An arginine projecting from a helix marked one edge of the site on the target, pyridoxamine 5'-phosphate oxidase from Actinoallomurus. From there the surface ran past leucines and a largely hydrophobic strand to a group of aspartates.

Target sequence: MSSTADGGGGLGRRQCLTLLATVPIGRIVHTDRALPAVTPVTFVLDGDVVTVHAEPTLGAAIGGSIVAFQADDVDPRTMTGWSVTVIGRALFTGGPIPRPCSGPPGRPPALRIPVQHTSGMRLGPR

Starting antibody Fv: VH: QVQLVQSGAEVKKPGASVKVSCKGSGYTFSDYVVHWVRQAPGQRLEWIGEIIASLDIKKYNQKFKGRVTLTVDISASTAYMELSSLRSEDTAVYYCARMDAVQIRKDSDIWGQGTLVTVSS VL: DVVMTQSPLSLPVTPGEPASISCRSSQSKLPGGRPIVVNWYLQKPGQSPQLLIYGNSYRASGVPDRFSGSGSGTDFTLKISRVEAEDVGVYYCMQVSNRQYTFGQGTKVEIK

A model of the two together, with the target as the first chain:
Amino acid sequence: MSSTADGGGGLGRRQCLTLLATVPIGRIVHTDRALPAVTPVTFVLDGDVVTVHAEPTLGAAIGGSIVAFQADDVDPRTMTGWSVTVIGRALFTGGPIPRPCSGPPGRPPALRIPVQHTSGMRLGPR
Amino acid sequence: QVQLVQSGAEVKKPGASVKVSCKGSGYTFSDYVVHWVRQAPGQRLEWIGEIIASLDIKKYNQKFKGRVTLTVDISASTAYMELSSLRSEDTAVYYCARMDAVQIRKDSDIWGQGTLVTVSS
Amino acid sequence: DVVMTQSPLSLPVTPGEPASISCRSSQSKLPGGRPIVVNWYLQKPGQSPQLLIYGNSYRASGVPDRFSGSGSGTDFTLKISRVEAEDVGVYYCMQVSNRQYTFGQGTKVEIK
């Protein structure tokens, strides 16, 4: 028995992943010095892993923690749209593994959030 | 083999409507977004809109809002674009695409072959 | 509404030489501070468009490494390091970060 979304208009995991694939920006919801924090980020969805290009300070602050990642798309003219939240343990891949400085490869520092739980809803009239 | 196959060319009079079909095969149709794009002769590509099949969520280019309707028949794995109140300026090749415009999900950019719609008085 | 402007609109090339196509957006950021992100497509004669570059700079699967994309803010560039005969066609940039996606005018690349 899978968990149900909160009270109305719950979206399945595959639907949530499809919706996440349609927007380039979301927000990490995390804890910063014991207070809630919301950090807007650009992201890439790699299968069912949210990958965020994060500055090292953000990565250091939240790597290893359980976080939420939220994205939405709302048409301001009709006030309709959707909101998707995913939960997962963040992993910061910009760790101290030394690579040759002349080594190329464009793997910028990344915070990875495996999608371990999804919650999604449609927004708007009824 | 992943593919999108569109309905054949159409000739219409001004004021009529056209409905172009786009059948997907070789993948789970309901998991993807279908985009519609057109190209008038000698003109740029123009995005018409998109539909998320499993959710019936649609977005339209404002230029076409009110004249374009996007629908899906999931059981037939087919998307439709209907354009009403046709004008000669609507003469174009119309494409459907399973297009990861924003978040790229490995090799997902598949385009139909195009459907020529000619609007002539 | 974000307008994408390409230059040049026509680019005759000699095989083996480099080519460069520019795409400029009318805005540097979207509401909420979101940056403009561009994909590049090639439409070969008589064919449907095909993706070349996404996310400003990432090559799509199967795209030769002679194609590269770069840019940020309002200015984006597609480069072909050595043009080959099969590269003829019309190249389009498309911004993909706005709710309403828009293409540039296209750049026709042809052998002179």

Binder residues are marked HC (heavy chain) or LC (light chain) and numbered sequentially along each chain; unmarked residues are the target's. All structures and binding changes came from a prediction model, and none was measured.

Step 1 made HC Leu55→Glu and HC Ile57→Glu in CDR-H2. The leucine had rested on Gln15 and Leu19, its backbone hydrogen bonded to Arg122, which the isoleucine also touched. Introduced into the binder, the pair gave a severely compromised predicted affinity. The model could not place this variant reliably, but two carboxylates probably suited the partly greasy patch poorly.

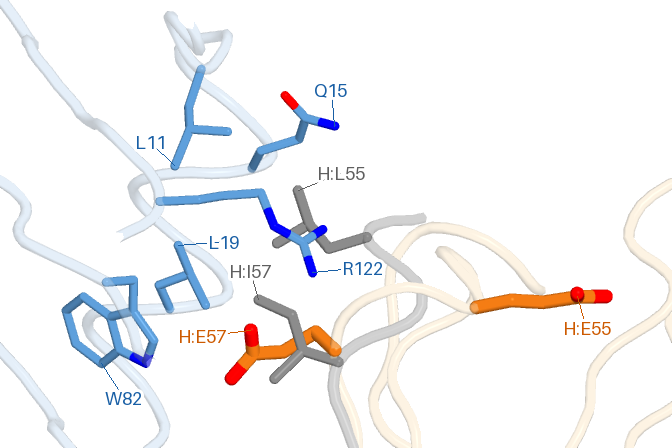
HC Leu55→Glu and HC Ile57→Glu overlaid on the earlier pose, with old side chains gray, new ones orange, and target Leu11, Gln15, Leu19, Trp82 and Arg122 blue. In every panel, a dashed line is a polar contact in that particular model; the text goes by what most predictions agree on, which may be fewer bonds.

Step 2 made HC Asp100→Asn and HC Ile104→Lys in CDR-H3, where neither residue had held a steady contact. By the model's reckoning, the variant was a stronger binder and became the running best. The lysine only grazed Leu45, while LC Ser57, LC Tyr58 and LC Ser68 gained contacts at Pro98 and Cys101. The mutated residues' own contacts did not explain the gain.

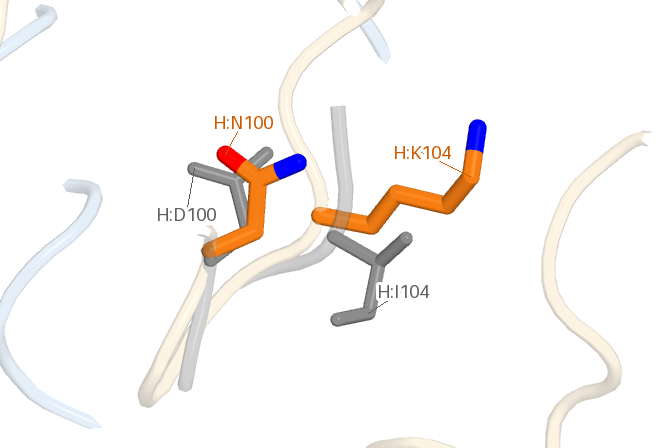
HC Asp100→Asn and HC Ile104→Lys, with no target residue near enough to draw.

Step 3 paired HC Asp31→Asn with LC Arg34→Leu. The aspartate had formed a salt bridge with Arg14 and bonded through its backbone to Thr18; the arginine had lain against Ile25. Scoring suggested poorer binding to the target. The asparagine kept both neighbours without the salt bridge, and the leucine still met Ile25. Either lost charge might have contributed.

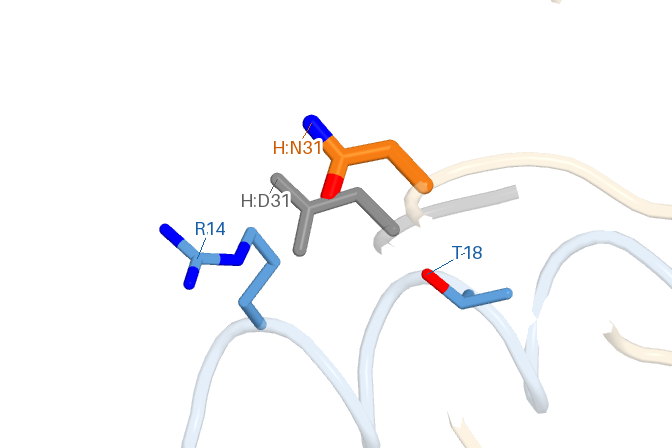
HC Asp31→Asn beside target Arg14 and Thr18.

Step 4 made HC Leu55→Phe and HC Gln103→Gly. The leucine had touched Gln15, Leu19 and Arg122. The glutamine had nestled against Ala21 and Val44, hydrogen bonding to the backbone of Val23, Phe43 and Leu45. Once introduced, these mutations compromised the predicted affinity. Phenylalanine lost Arg122, and glycine scarcely reached Val44. Removing a long polar side chain from exposed backbone was a plausible cause.

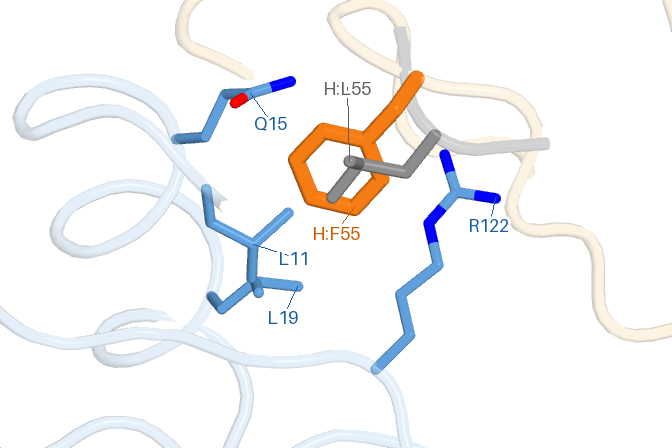
HC Leu55→Phe among target Leu11, Gln15, Leu19 and Arg122.

Step 5 made HC Ile52→Val and LC Tyr101→His. Both old residues had brushed Thr22, and the isoleucine also Thr18 and Leu19. The model reckoned this variant a stronger binder, and both mutations were carried forward. Valine settled against Leu19, HC Leu55 reached Leu11, and histidine made no lasting contact. The smaller side chain may have let CDR-H2 fit the helix more snugly.

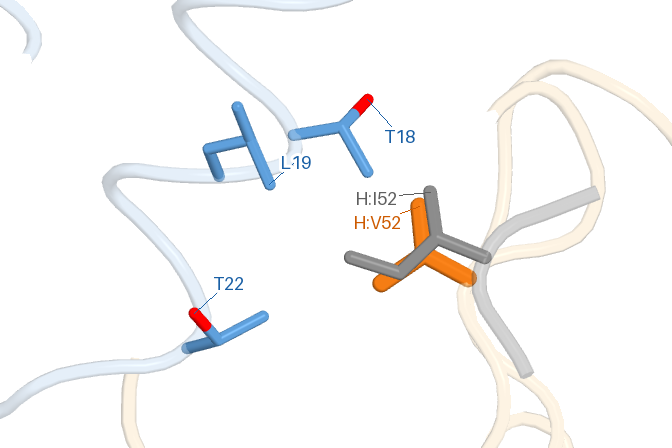
HC Ile52→Val facing target Thr18, Leu19 and Thr22.

Step 6 made HC Leu55→Gln and HC Gln103→Ile. The leucine had covered Leu11, Gln15 and Leu19, and the glutamine had retained its bonds to the target's backbone. Scoring the pair suggested poorer binding. HC Gln55 lost Leu11, and the isoleucine, whose side chain cannot hydrogen bond, merely skimmed Leu45. Either loss could have been responsible.

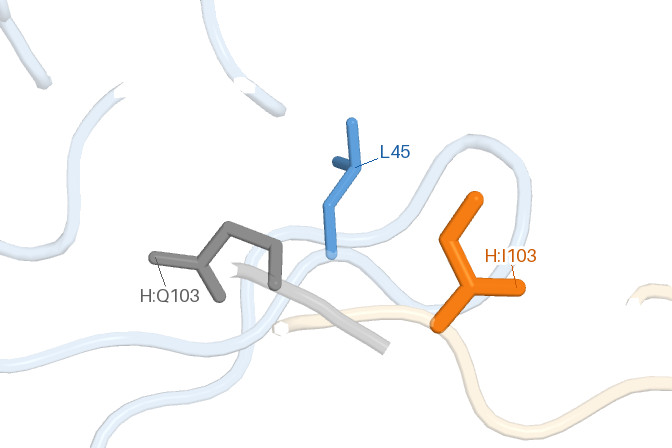
HC Gln103→Ile near target Leu45, with the old binder overlaid on the new pose.

Step 7 made HC Ala101→Val and HC Gln103→Glu. The alanine had lacked a steady partner, whereas the glutamine had bonded to Val23, Phe43 and Leu45. Introduced together, the mutations improved the computed affinity, giving a new running best. Valine lay against Thr22 and Val23 and paired backbone to backbone with Ala21. Glutamate held only a main-chain bond to Leu45. The added nonpolar contact and backbone pairing perhaps outweighed the glutamine's lost network.

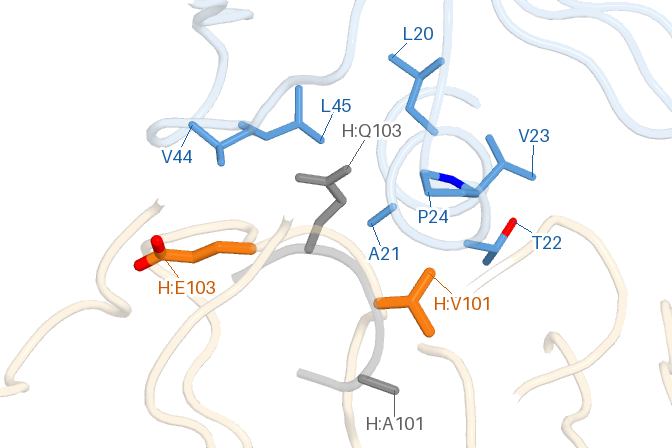
HC Ala101→Val and HC Gln103→Glu with target Leu20 through Pro24, Val44 and Leu45.

Step 8 made HC Glu103→Gln and HC Arg105→Gly. Both old residues had paired with the Leu45 backbone, and the arginine had also touched Asp46. By the model's reckoning, the variant was about as good a binder as the running best, which was retained. Glutamine met Ala21 and Leu45, and glycine disengaged. HC Val102 and HC Lys104 took over the backbone pairing, which probably compensated.

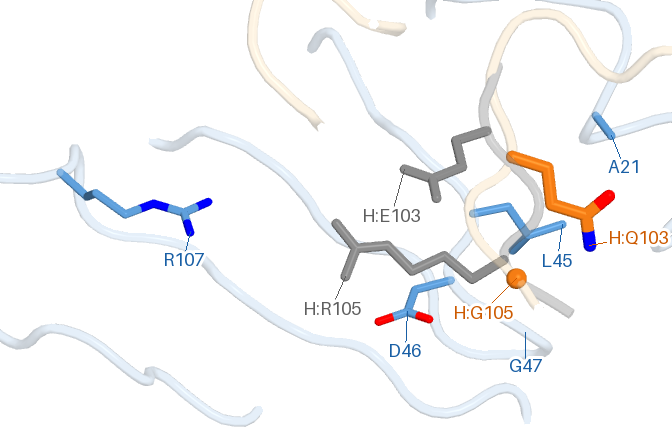
HC Glu103→Gln and HC Arg105→Gly near target Ala21, Leu45, Asp46, Gly47 and Arg107.

Step 9 combined HC Leu55→Phe with LC Ser97→Gly. The leucine had sat on Leu11, Gln15 and Leu19, and the serine had grazed Thr22 and Pro24. Scoring suggested much poorer binding. Those contacts survived and phenylalanine added Arg122, so the mutated sites offered little explanation. However, LC Asn98 lost its bonds to Asp72 and Asp73, possibly because glycine loosened CDR-L3.

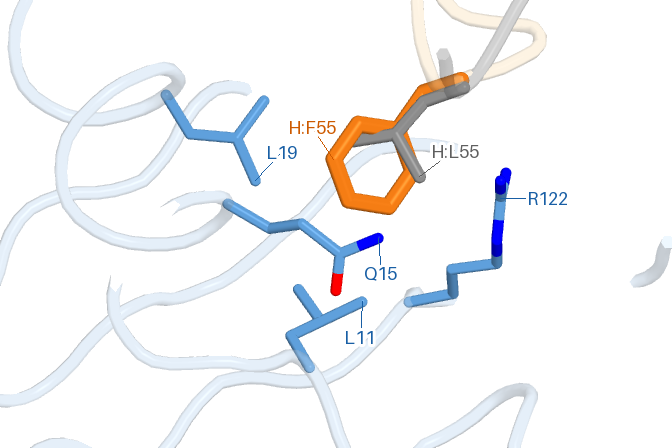
HC Leu55→Phe beside target Leu11, Gln15, Leu19 and Arg122.

Step 10 made HC Glu50→Ser and HC Val52→His. The glutamate had just reached Thr22, and the valine had rested on Leu19. In the binder, these mutations sharply reduced the predicted affinity. Serine held no contact, histidine met Thr18 instead of Leu19, and LC Arg99 lost its salt bridge to Asp75. A bulkier, more polar ring may have shifted the binder on the helix.

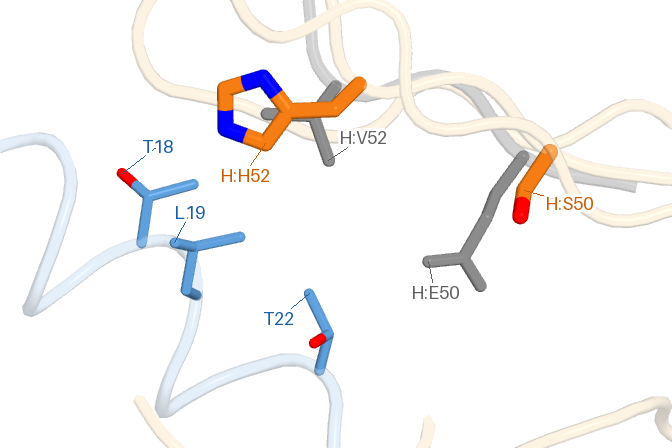
HC Glu50→Ser and HC Val52→His with target Thr18, Leu19 and Thr22.

Step 11 made HC Asp31→Ala and HC Lys59→Leu, replacing the salt-bridge partners of Arg14 and Asp73, respectively. The model judged this a far weaker binder than the running best and found no dependable placement for it. Removing charge pairs from separate parts of the site at once was a likely cause.

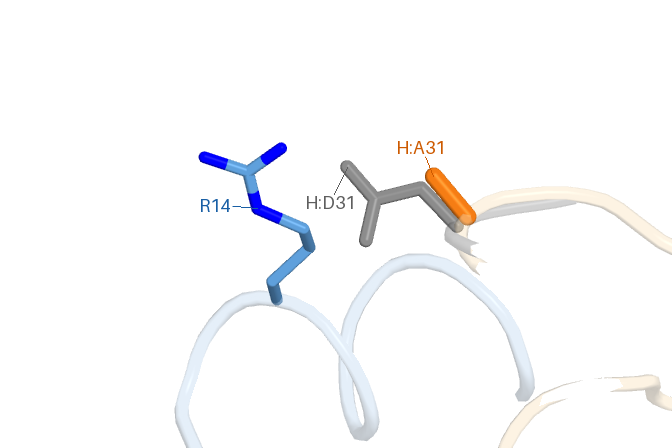
HC Asp31→Ala with target Arg14.

Step 12 made HC Leu55→Asn and HC Arg105→Pro. The leucine had covered Leu11, Gln15 and Leu19; the arginine had engaged Leu45 and Asp46. Scoring pointed to much poorer binding. Asparagine bonded to Gln15 and Arg122 but left both leucines, proline made no steady contact, and HC Lys59 lost its bridge to Asp73. Reduced hydrophobic cover and proline's rigid backbone, which lacks an amide hydrogen, may both have hurt.

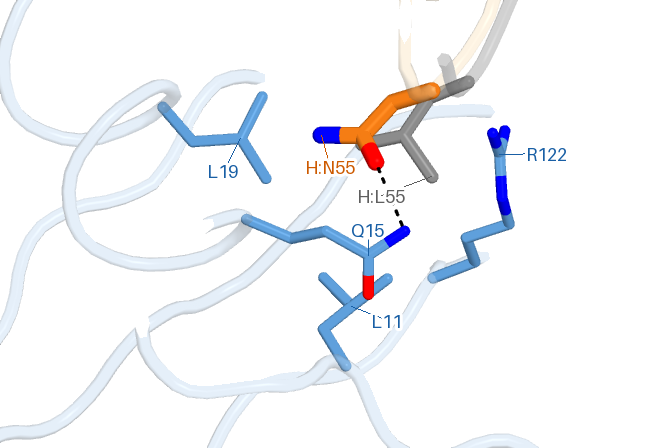
HC Leu55→Asn among target Leu11, Gln15, Leu19 and Arg122.

Step 13 made HC Asp31→Tyr and LC Pro35→Val. The aspartate had paired with Arg14, and the proline had touched Ile25. Introduced into the binder, the pair roughly conserved the predicted affinity, and the running best stood. Tyrosine lay against Arg14 and kept the Thr18 bond, while valine met Thr42. The salt bridge thus seemed replaceable, perhaps because aromatic rings also associate well with arginine.

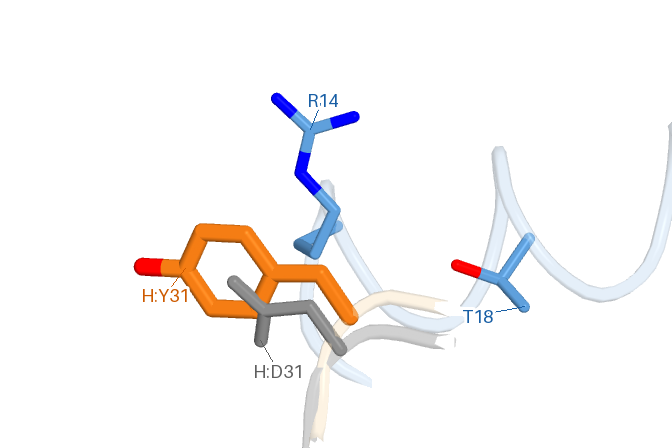
HC Asp31→Tyr beside target Arg14 and Thr18.

Step 14 made LC Tyr58→Val and LC Val96→Trp. The tyrosine had spanned Phe43, Val44 and His53, bonding to the His53 backbone; the valine had touched Pro24. By the model's estimate, the variant was a far weaker binder. LC Val58 held no contact, and although tryptophan spread across Thr22, Val23 and Pro24, LC Arg99 lost Asp75. The missing tyrosine, crowding by tryptophan, or both could explain this.

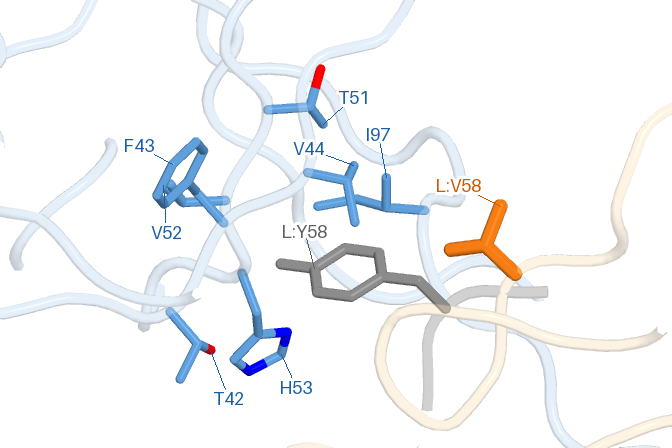
LC Tyr58→Val with target residues including Phe43, Val44 and His53.

Step 15 made HC Asp31→Gln and LC Asn98→His. The aspartate had bridged to Arg14; the asparagine had touched Val23 and bonded to Asp73 and the Asp72 backbone. Scoring suggested poorer binding to the target. Glutamine stayed against Arg14 with neither a charge nor a ring to offer, and histidine lost the asparagine's contacts. Both changes plausibly contributed.

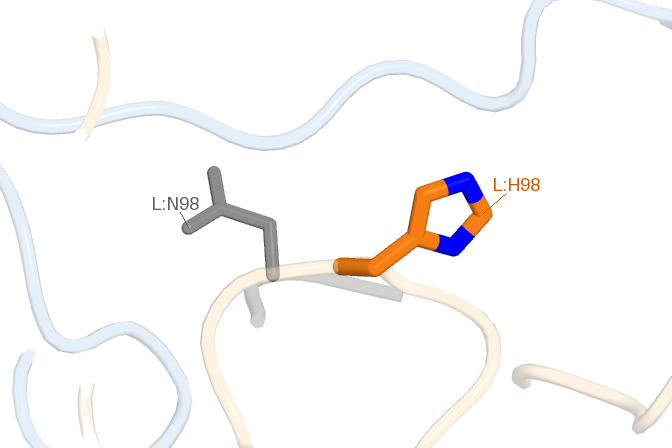
LC Asn98→His with the old binder overlaid on the new pose and no target residue near enough to draw.

The best design overall came from step 7, carrying HC Ile52→Val, HC Asp100→Asn, HC Ala101→Val, HC Gln103→Glu, HC Ile104→Lys and LC Tyr101→His. It was predicted to bind far better than the start, with moderate confidence in its interface.

Final sequence: VH: QVQLVQSGAEVKKPGASVKVSCKGSGYTFSDYVVHWVRQAPGQRLEWIGEIVASLDIKKYNQKFKGRVTLTVDISASTAYMELSSLRSEDTAVYYCARMNVVEKRKDSDIWGQGTLVTVSS VL: DVVMTQSPLSLPVTPGEPASISCRSSQSKLPGGRPIVVNWYLQKPGQSPQLLIYGNSYRASGVPDRFSGSGSGTDFTLKISRVEAEDVGVYYCMQVSNRQHTFGQGTKVEIK

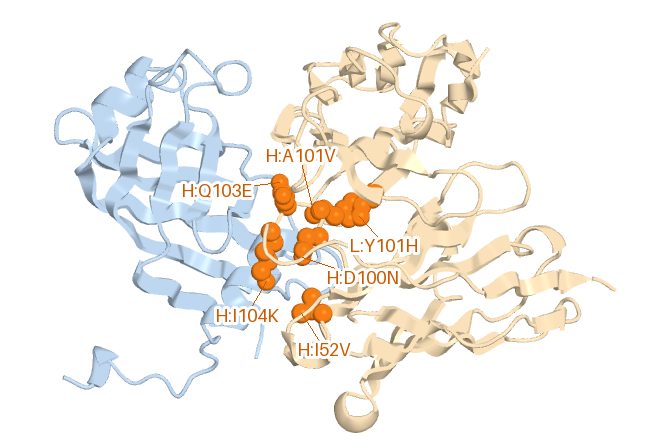
The final complex, with the target pale blue, the binder pale orange, and side chains that differ from the start as orange spheres.

Because mutations came in pairs, preferences at single positions remained inferences. At the centre of the site, the predictions favored a CDR-H3 paired with the backbone of Ala21 and Leu45, with valines at HC 101 and 102 and a long polar residue, glutamate or glutamine, at HC 103. Against Leu11 and Leu19 they favored modest aliphatic side chains, HC Val52 and HC Leu55. Around the rim they favored aspartate, or possibly tyrosine, at HC 31 facing Arg14; LC Tyr58 over Phe43, Val44 and His53; and the positive charges of HC Lys59 and LC Arg99, with the amide of LC Asn98, at the target's aspartates.

The predictions disfavored variants with polar, charged or aromatic replacements at HC 55, histidine at HC 52 or LC 98, glycine or isoleucine at HC 103, proline at HC 105, valine at LC 58, tryptophan at LC 96 or glycine at LC 97, as well as the loss of both HC salt bridges together.